Target, a DNA-binding response regulator of the OmpR family from Granulicella aggregans: MKRRILLVDDEVAVLLTLKAVLEISGFDVDTAASAREGKAKLRKFEYSMVITDMRMESEDAGVDVVKAARAAAYNPAIALLTAFPTDEDGWQYTGADKMLVKPMQTRILLQQIEKLLETHEAKKAKATGVVAVPVKAVRKSAPKKAASKRVGTTKPSPRK

Starting binder, an 81-residue minibinder: SLKEEFEEIFKDFFKKLKKLAEEKKPLKEYEKVMEDAKKDFRKVLKNKKFSDKKERAKKYYLMQLFDDFFEELKEIIKENQ

Folding the sequences together gives this model.
Amino acid sequence: MKRRILLVDDEVAVLLTLKAVLEISGFDVDTAASAREGKAKLRKFEYSMVITDMRMESEDAGVDVVKAARAAAYNPAIALLTAFPTDEDGWQYTGADKMLVKPMQTRILLQQIEKLLETHEAKKAKATGVVAVPVKAVRKSAPKKAASKRVGTTKPSPRK
Amino acid sequence: SLKEEFEEIFKDFFKKLKKLAEEKKPLKEYEKVMEDAKKDFRKVLKNKKFSDKKERAKKYYLMQLFDDFFEELKEIIKENQ
């Protein structure tokens, strides 16, 4: 089953262009043109990720979408889509996992989406207790030695 | 509506792209399909009445958005060839 993404943005051109790129890249994509429609779809379907604009029918309509997505038992990854990112804006307090900037080169956007999905899936596995996911990573014998103890690559940092 | 016209163009466009991928066509065939879709979007935007200053600015923004989209999509297809 393909990973399913919900896009929420009141700008149809943004919805359709991003949907198109994501679908050719192998995702199933649903769209919503408002926070109200987005919340209805979150209750009706299960999504691996929700990407929502902040400003739609109100200046903070995206907060409502984030709240609804965070309340969903299936625990989707949550990203905010913004035209004007700042380091100190309030997006971290919304409960979203990441901020994505528009317009952005589509290839870079796809890389960020894939990375967020991978990071979020790893966090979900870790949250189910002492699952073998960290053991599985260790058995790959990979970069744990790289750099080793204090390597800065150990963080799925939003700073990145 | 504008939304419905865009949705119609996108549906047709991706149906054609999917067929090209199944037939393993070269990039040149994709470029032809993309250029045709781009013309369709421009025609829709040109035929719409954008009567106030805000709407005219939106028309320009949408034209740029679609142009950038098709250039980026071409790069993705090249990378997947």

Binder helices 1 and 3 cover a largely nonpolar helical stretch of the target, from V12 to I24, and reach target Q105 and T106. Salt bridges to target E11 and R107 flank the site. All structures and binding outcomes here are computed, and none is measured. The starting binder is the first lead, and each variant is made from the current lead.

Q: Binder E7 grazes target L16, and binder Y61 grazes target V14. Is predicted binding gained or reduced with E7->Y + Y61->P?

A: Reduced. The variant has no reliable placement and is dropped. Proline may disrupt helix 3, though neither substitution is tested alone.

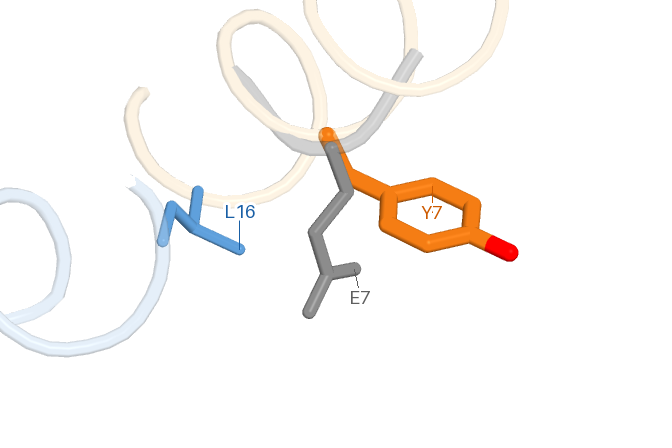
E7->Y near target L16, overlaid on the earlier pose, with the old side chain gray, the new one orange and the target blue. Only one of the repeated predictions is pictured each time, with dashes for its possible hydrogen bonds; the text goes by what most predictions agree on, which may be fewer bonds.

Q: Binder F14 rests on target A20, and binder E72 on target Q105 and T106. Does F14->V + E72->M gain or lose modelled affinity?

A: It loses affinity, and the lead stands. Its position is uncertain, but valine may be too short to replace the ring.

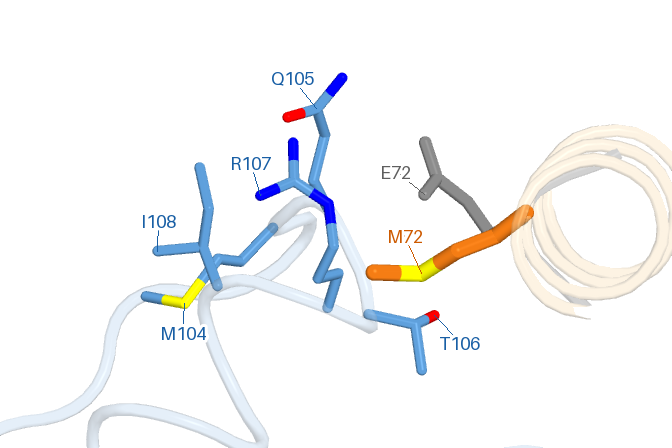
E72->M, overlaid on the earlier pose, with target M104 through I108.

Q: Binder L65 covers target A13 and V14, while binder E72 meets target Q105 and T106. Is L65->N + E72->Q bad news for binding?

A: Yes, the prediction is worse, and neither substitution is kept. No dependable pose emerges. Asparagine plausibly covers the nonpolar patch less well than leucine.

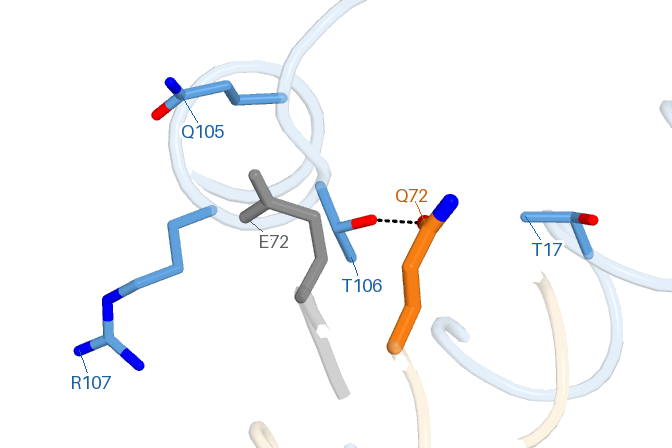
E72->Q with target T17, Q105, T106 and R107.

Q: Binder F6 leans on target V12, and binder L65 on target A13 and V14. Any binding penalty from F6->Y + L65->V?

A: Yes, a predicted penalty, so the lead holds. The new contacts are uncertain. Valine's shorter reach and weaker preference for helices could contribute.

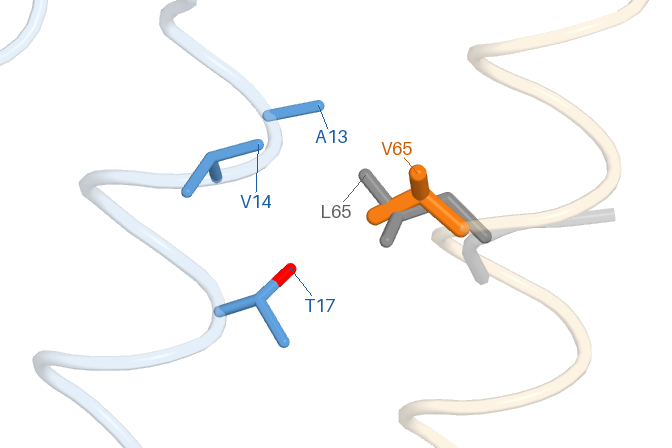
L65->V with target A13, V14 and T17.

Q: Binder F69 spans target T17, A20 and V21, and binder E72 adjoins target Q105 and T106. Which direction does computed binding move with F69->V + E72->D?

A: Downward, and the variant is discarded without a trustworthy pose. Shortening both side chains may leave gaps along helix 3.

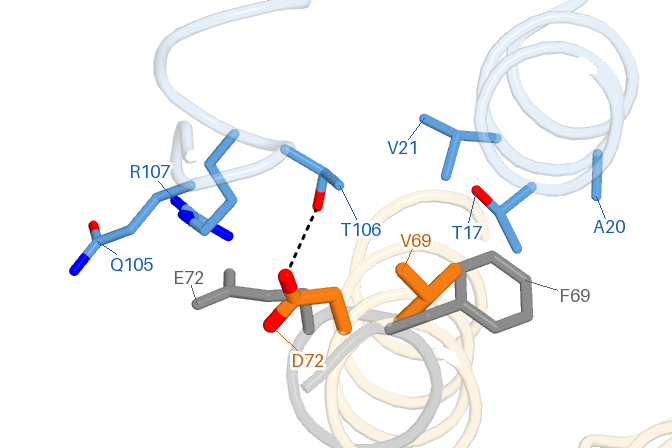
F69->V + E72->D with target T17, A20, V21 and Q105 through R107.

Q: Binder K3 touches target V12, and binder F10 lies against target L16 and T17. Is predicted binding gained or reduced with K3->R + F10->A?

A: Reduced, leaving the lead as it is. The binding geometry is unresolved, but removing an aromatic ring probably costs more than exchanging two positive residues.

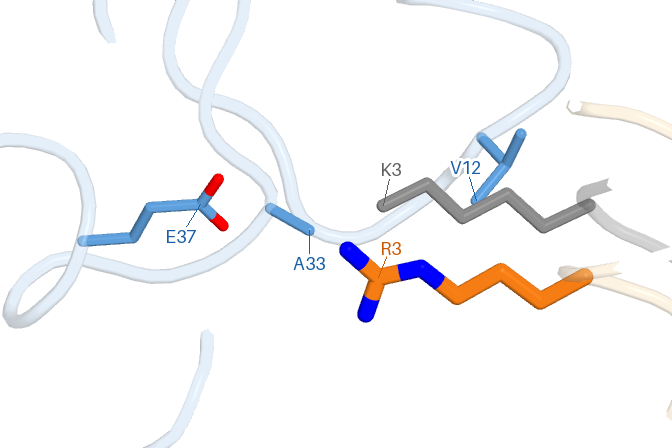
K3->R with target V12, A33 and E37.

Q: Binder L17 just reaches target I24, and binder E72 contacts target Q105 and T106. Does L17->I + E72->M gain or lose affinity?

A: Neither; predicted affinity is about the same, and the starting binder remains the current lead. The pose shifts: binder M72 meets target V21 and T106, binder I17 has no lasting contact, and binder L65 leaves target A13. Gains and losses may cancel.

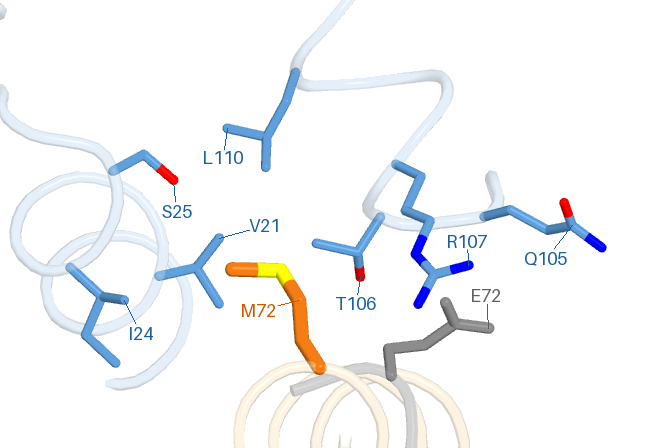
E72->M with target residues including V21, I24 and T106.

Q: Binder L65 sits on target A13 and V14, while binder N80 has no stable target partner. Is L65->H + N80->M bad news for binding?

A: No, the prediction improves, and this becomes the current lead. Binder H65 keeps both contacts and adds hydrogen bonds to target T17 and the target A13 backbone. Binder M80 settles against target I24. Either the polar ring or the added nonpolar contact could account for the gain.

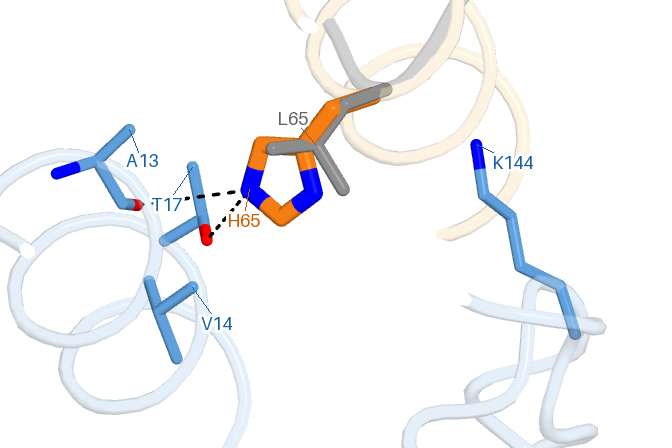
L65->H with target A13, V14 and T17, the old binder overlaid on the new pose.

Q: Binder Y61 brushes target V14, and binder F66 presses on target A13 and T17. Any binding penalty from Y61->A + F66->Q?

A: Yes, a large predicted penalty, and both are dropped. The binder cannot be placed with confidence. Losing two rings likely strips helix 3 of useful packing surface.

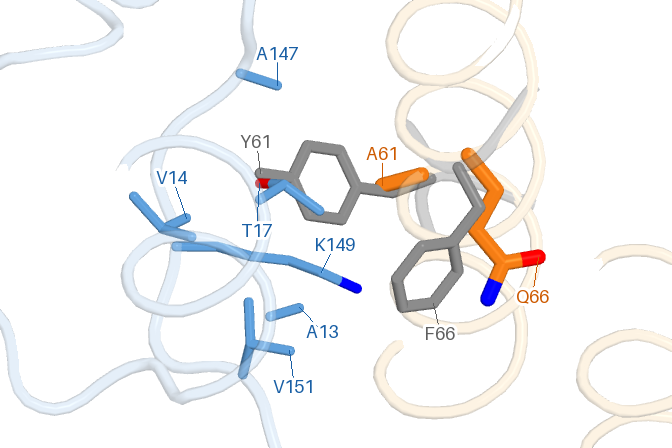
Y61->A + F66->Q, overlaid on the earlier pose, with target residues including A13, V14 and T17.

Q: Binder E4 makes no persistent target contact, and binder F14 rests on target A20. Which direction does computed binding move with E4->A + F14->Y?

A: Sharply upward, and both enter the current lead. Binder Y14 lies against target L16, K19 and A20 and hydrogen bonds to the backbone of that L16. Binder A4 stays unengaged, so tyrosine's hydroxyl is the likelier cause, though its effect is not isolated.

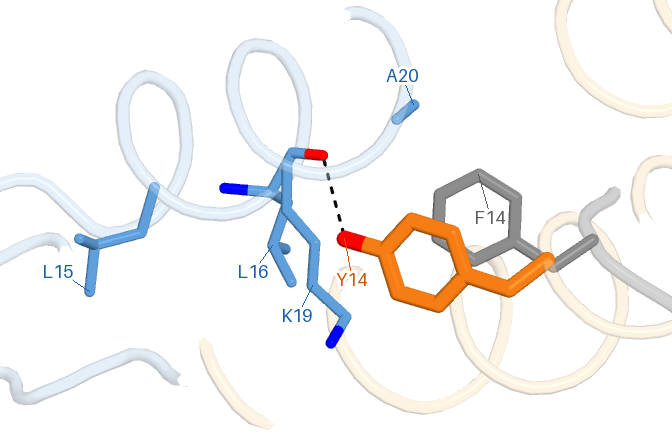
F14->Y with target L15, L16, K19 and A20.

Q: Binder H65 covers target A13 and V14 and hydrogen bonds to target A13 and T17. Binder E79 forms a salt bridge with target R107. Is predicted binding gained or reduced with H65->M + E79->D?

A: Reduced, so the lead stays. Binder D79 keeps the salt bridge, but binder M65 only nestles against target A13, and binder E7 loses its packing with target L16. Methionine's inability to replace histidine's hydrogen bonds is a plausible cause.

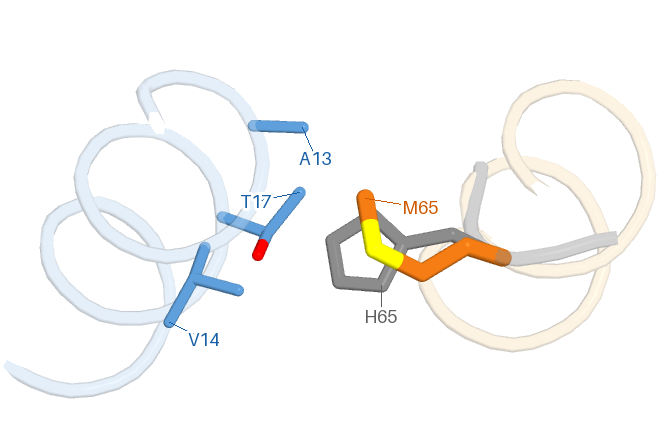
H65->M with target A13, V14 and T17.

Q: Binder F13 skims target A20, while binder E72 now touches target T106 and hydrogen bonds to its backbone. Does F13->M + E72->D gain or lose modelled affinity?

A: It loses a great deal and is discarded. Binder M13 still skims target A20, binder D72 bonds to target T106 without the backbone link, and binder H65 loses target V14. These modest changes do not fully explain the drop.

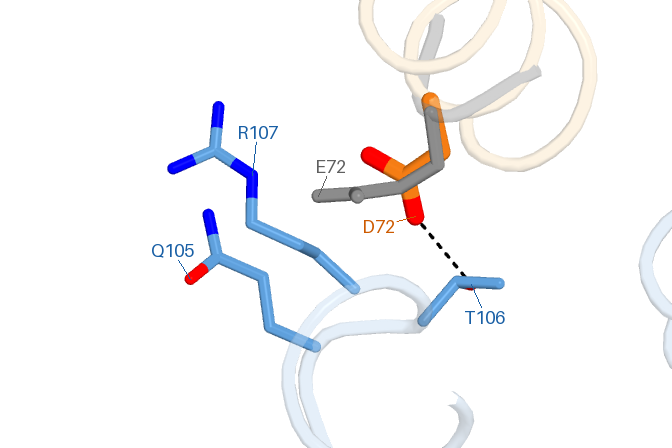
E72->D with target Q105, T106 and R107.

Q: Binder F10 lies against target L16 and T17, and binder I77 lightly touches target I24. Is F10->W + I77->F bad news for binding?

A: Yes, the prediction is far worse, and the lead holds. No credible pose results. The bulkier side chains may crowd the interface or the binder's own core.

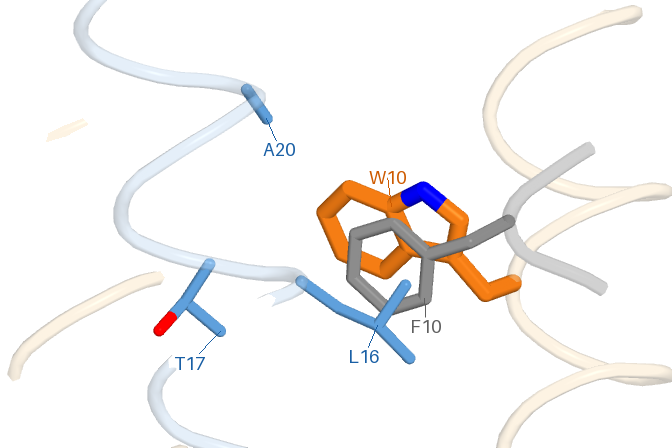
F10->W with target L16, T17 and A20.

Q: Binder K3 contacts target V12, while binder K53 has no regular target partner. Any binding penalty from K3->D + K53->A?

A: None; it's a predicted bonus, and both join the current lead. Binder D3 still touches target V12, and binder A53 remains unengaged. Binder E7 gains target V12, and binder Y61 meets target E11 with a hydrogen bond, although binder E72 loses its backbone bond to target T106. The benefit may be indirect, perhaps through reduced positive charge.

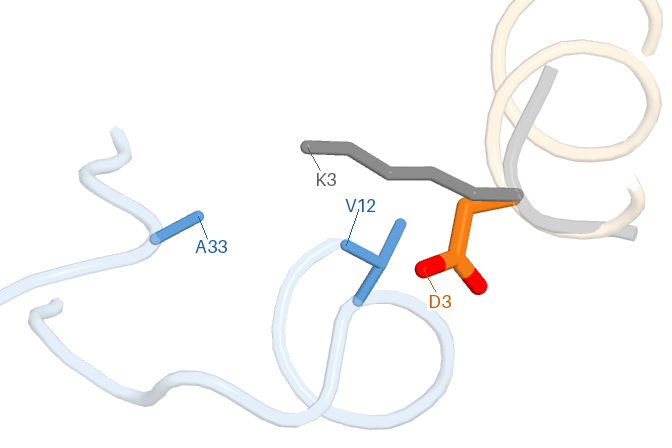
K3->D with target V12 and A33.

Q: Binder Y61 touches and hydrogen bonds to target E11, and binder F66 covers target A13 and T17. Which direction does computed binding move with Y61->F + F66->L?

A: Steeply downward, so neither is kept. Binder F61 touches target E11 without the bond, and binder L66 only grazes target T17. The lost hydroxyl and thinner packing probably outweigh binder E72 regaining target Q105 and its backbone bond to target T106.

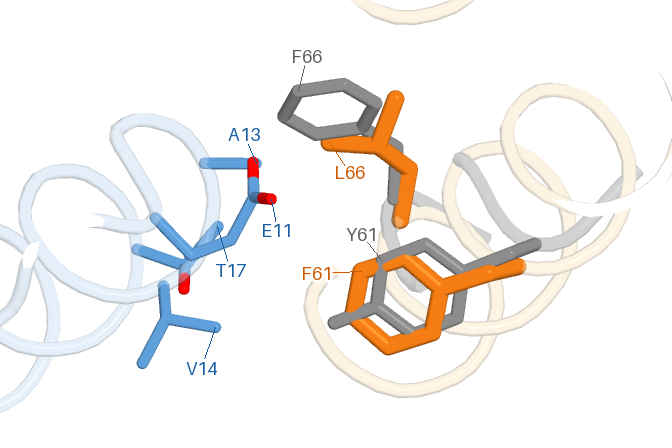
Y61->F + F66->L with target E11, A13, V14 and T17.

The best design overall carries K3->D + E4->A + F14->Y + K53->A + L65->H + N80->M. It is predicted to bind far better than the start, with a confidently modelled interface.

Final binder: SLDAEFEEIFKDFYKKLKKLAEEKKPLKEYEKVMEDAKKDFRKVLKNKKFSDAKERAKKYYLMQHFDDFFEELKEIIKEMQ

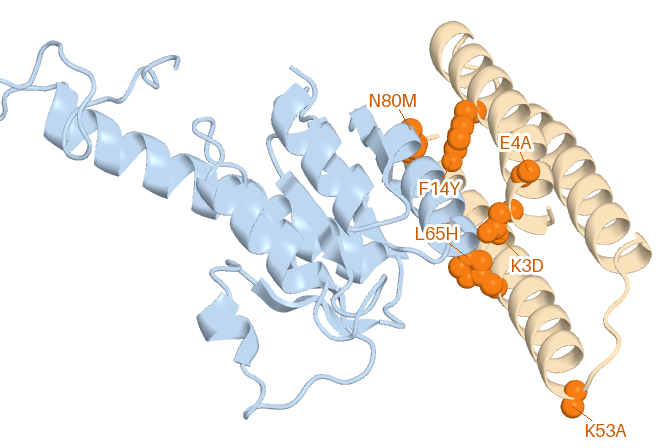
The final complex, with the target pale blue, the binder pale orange and side chains that differ from the start as orange spheres.

Against this target, the predictions favor an aromatic center: binder F10, F66 and F69 over target A13, L16, T17, A20 and V21. Beside it they favor rings that both pack and hydrogen bond, with binder Y14 at the target L16 backbone, binder H65 at target A13 and T17, and binder Y61 at target E11.

Nonpolar binder L73, I76 and M80 extend coverage across target V21, I24 and L110. Acidic residues line the edges: binder D3 and E7 by target V12, binder E72 at target T106, and binder E79 opposite target R107.

Because the substitutions come in pairs, individual preferences remain inferences. On the binder, the predictions argue against shrinking the interface rings, enlarging F10 to tryptophan, shortening E72 to aspartate, removing the hydroxyl at position 61, or putting asparagine, valine or methionine at position 65.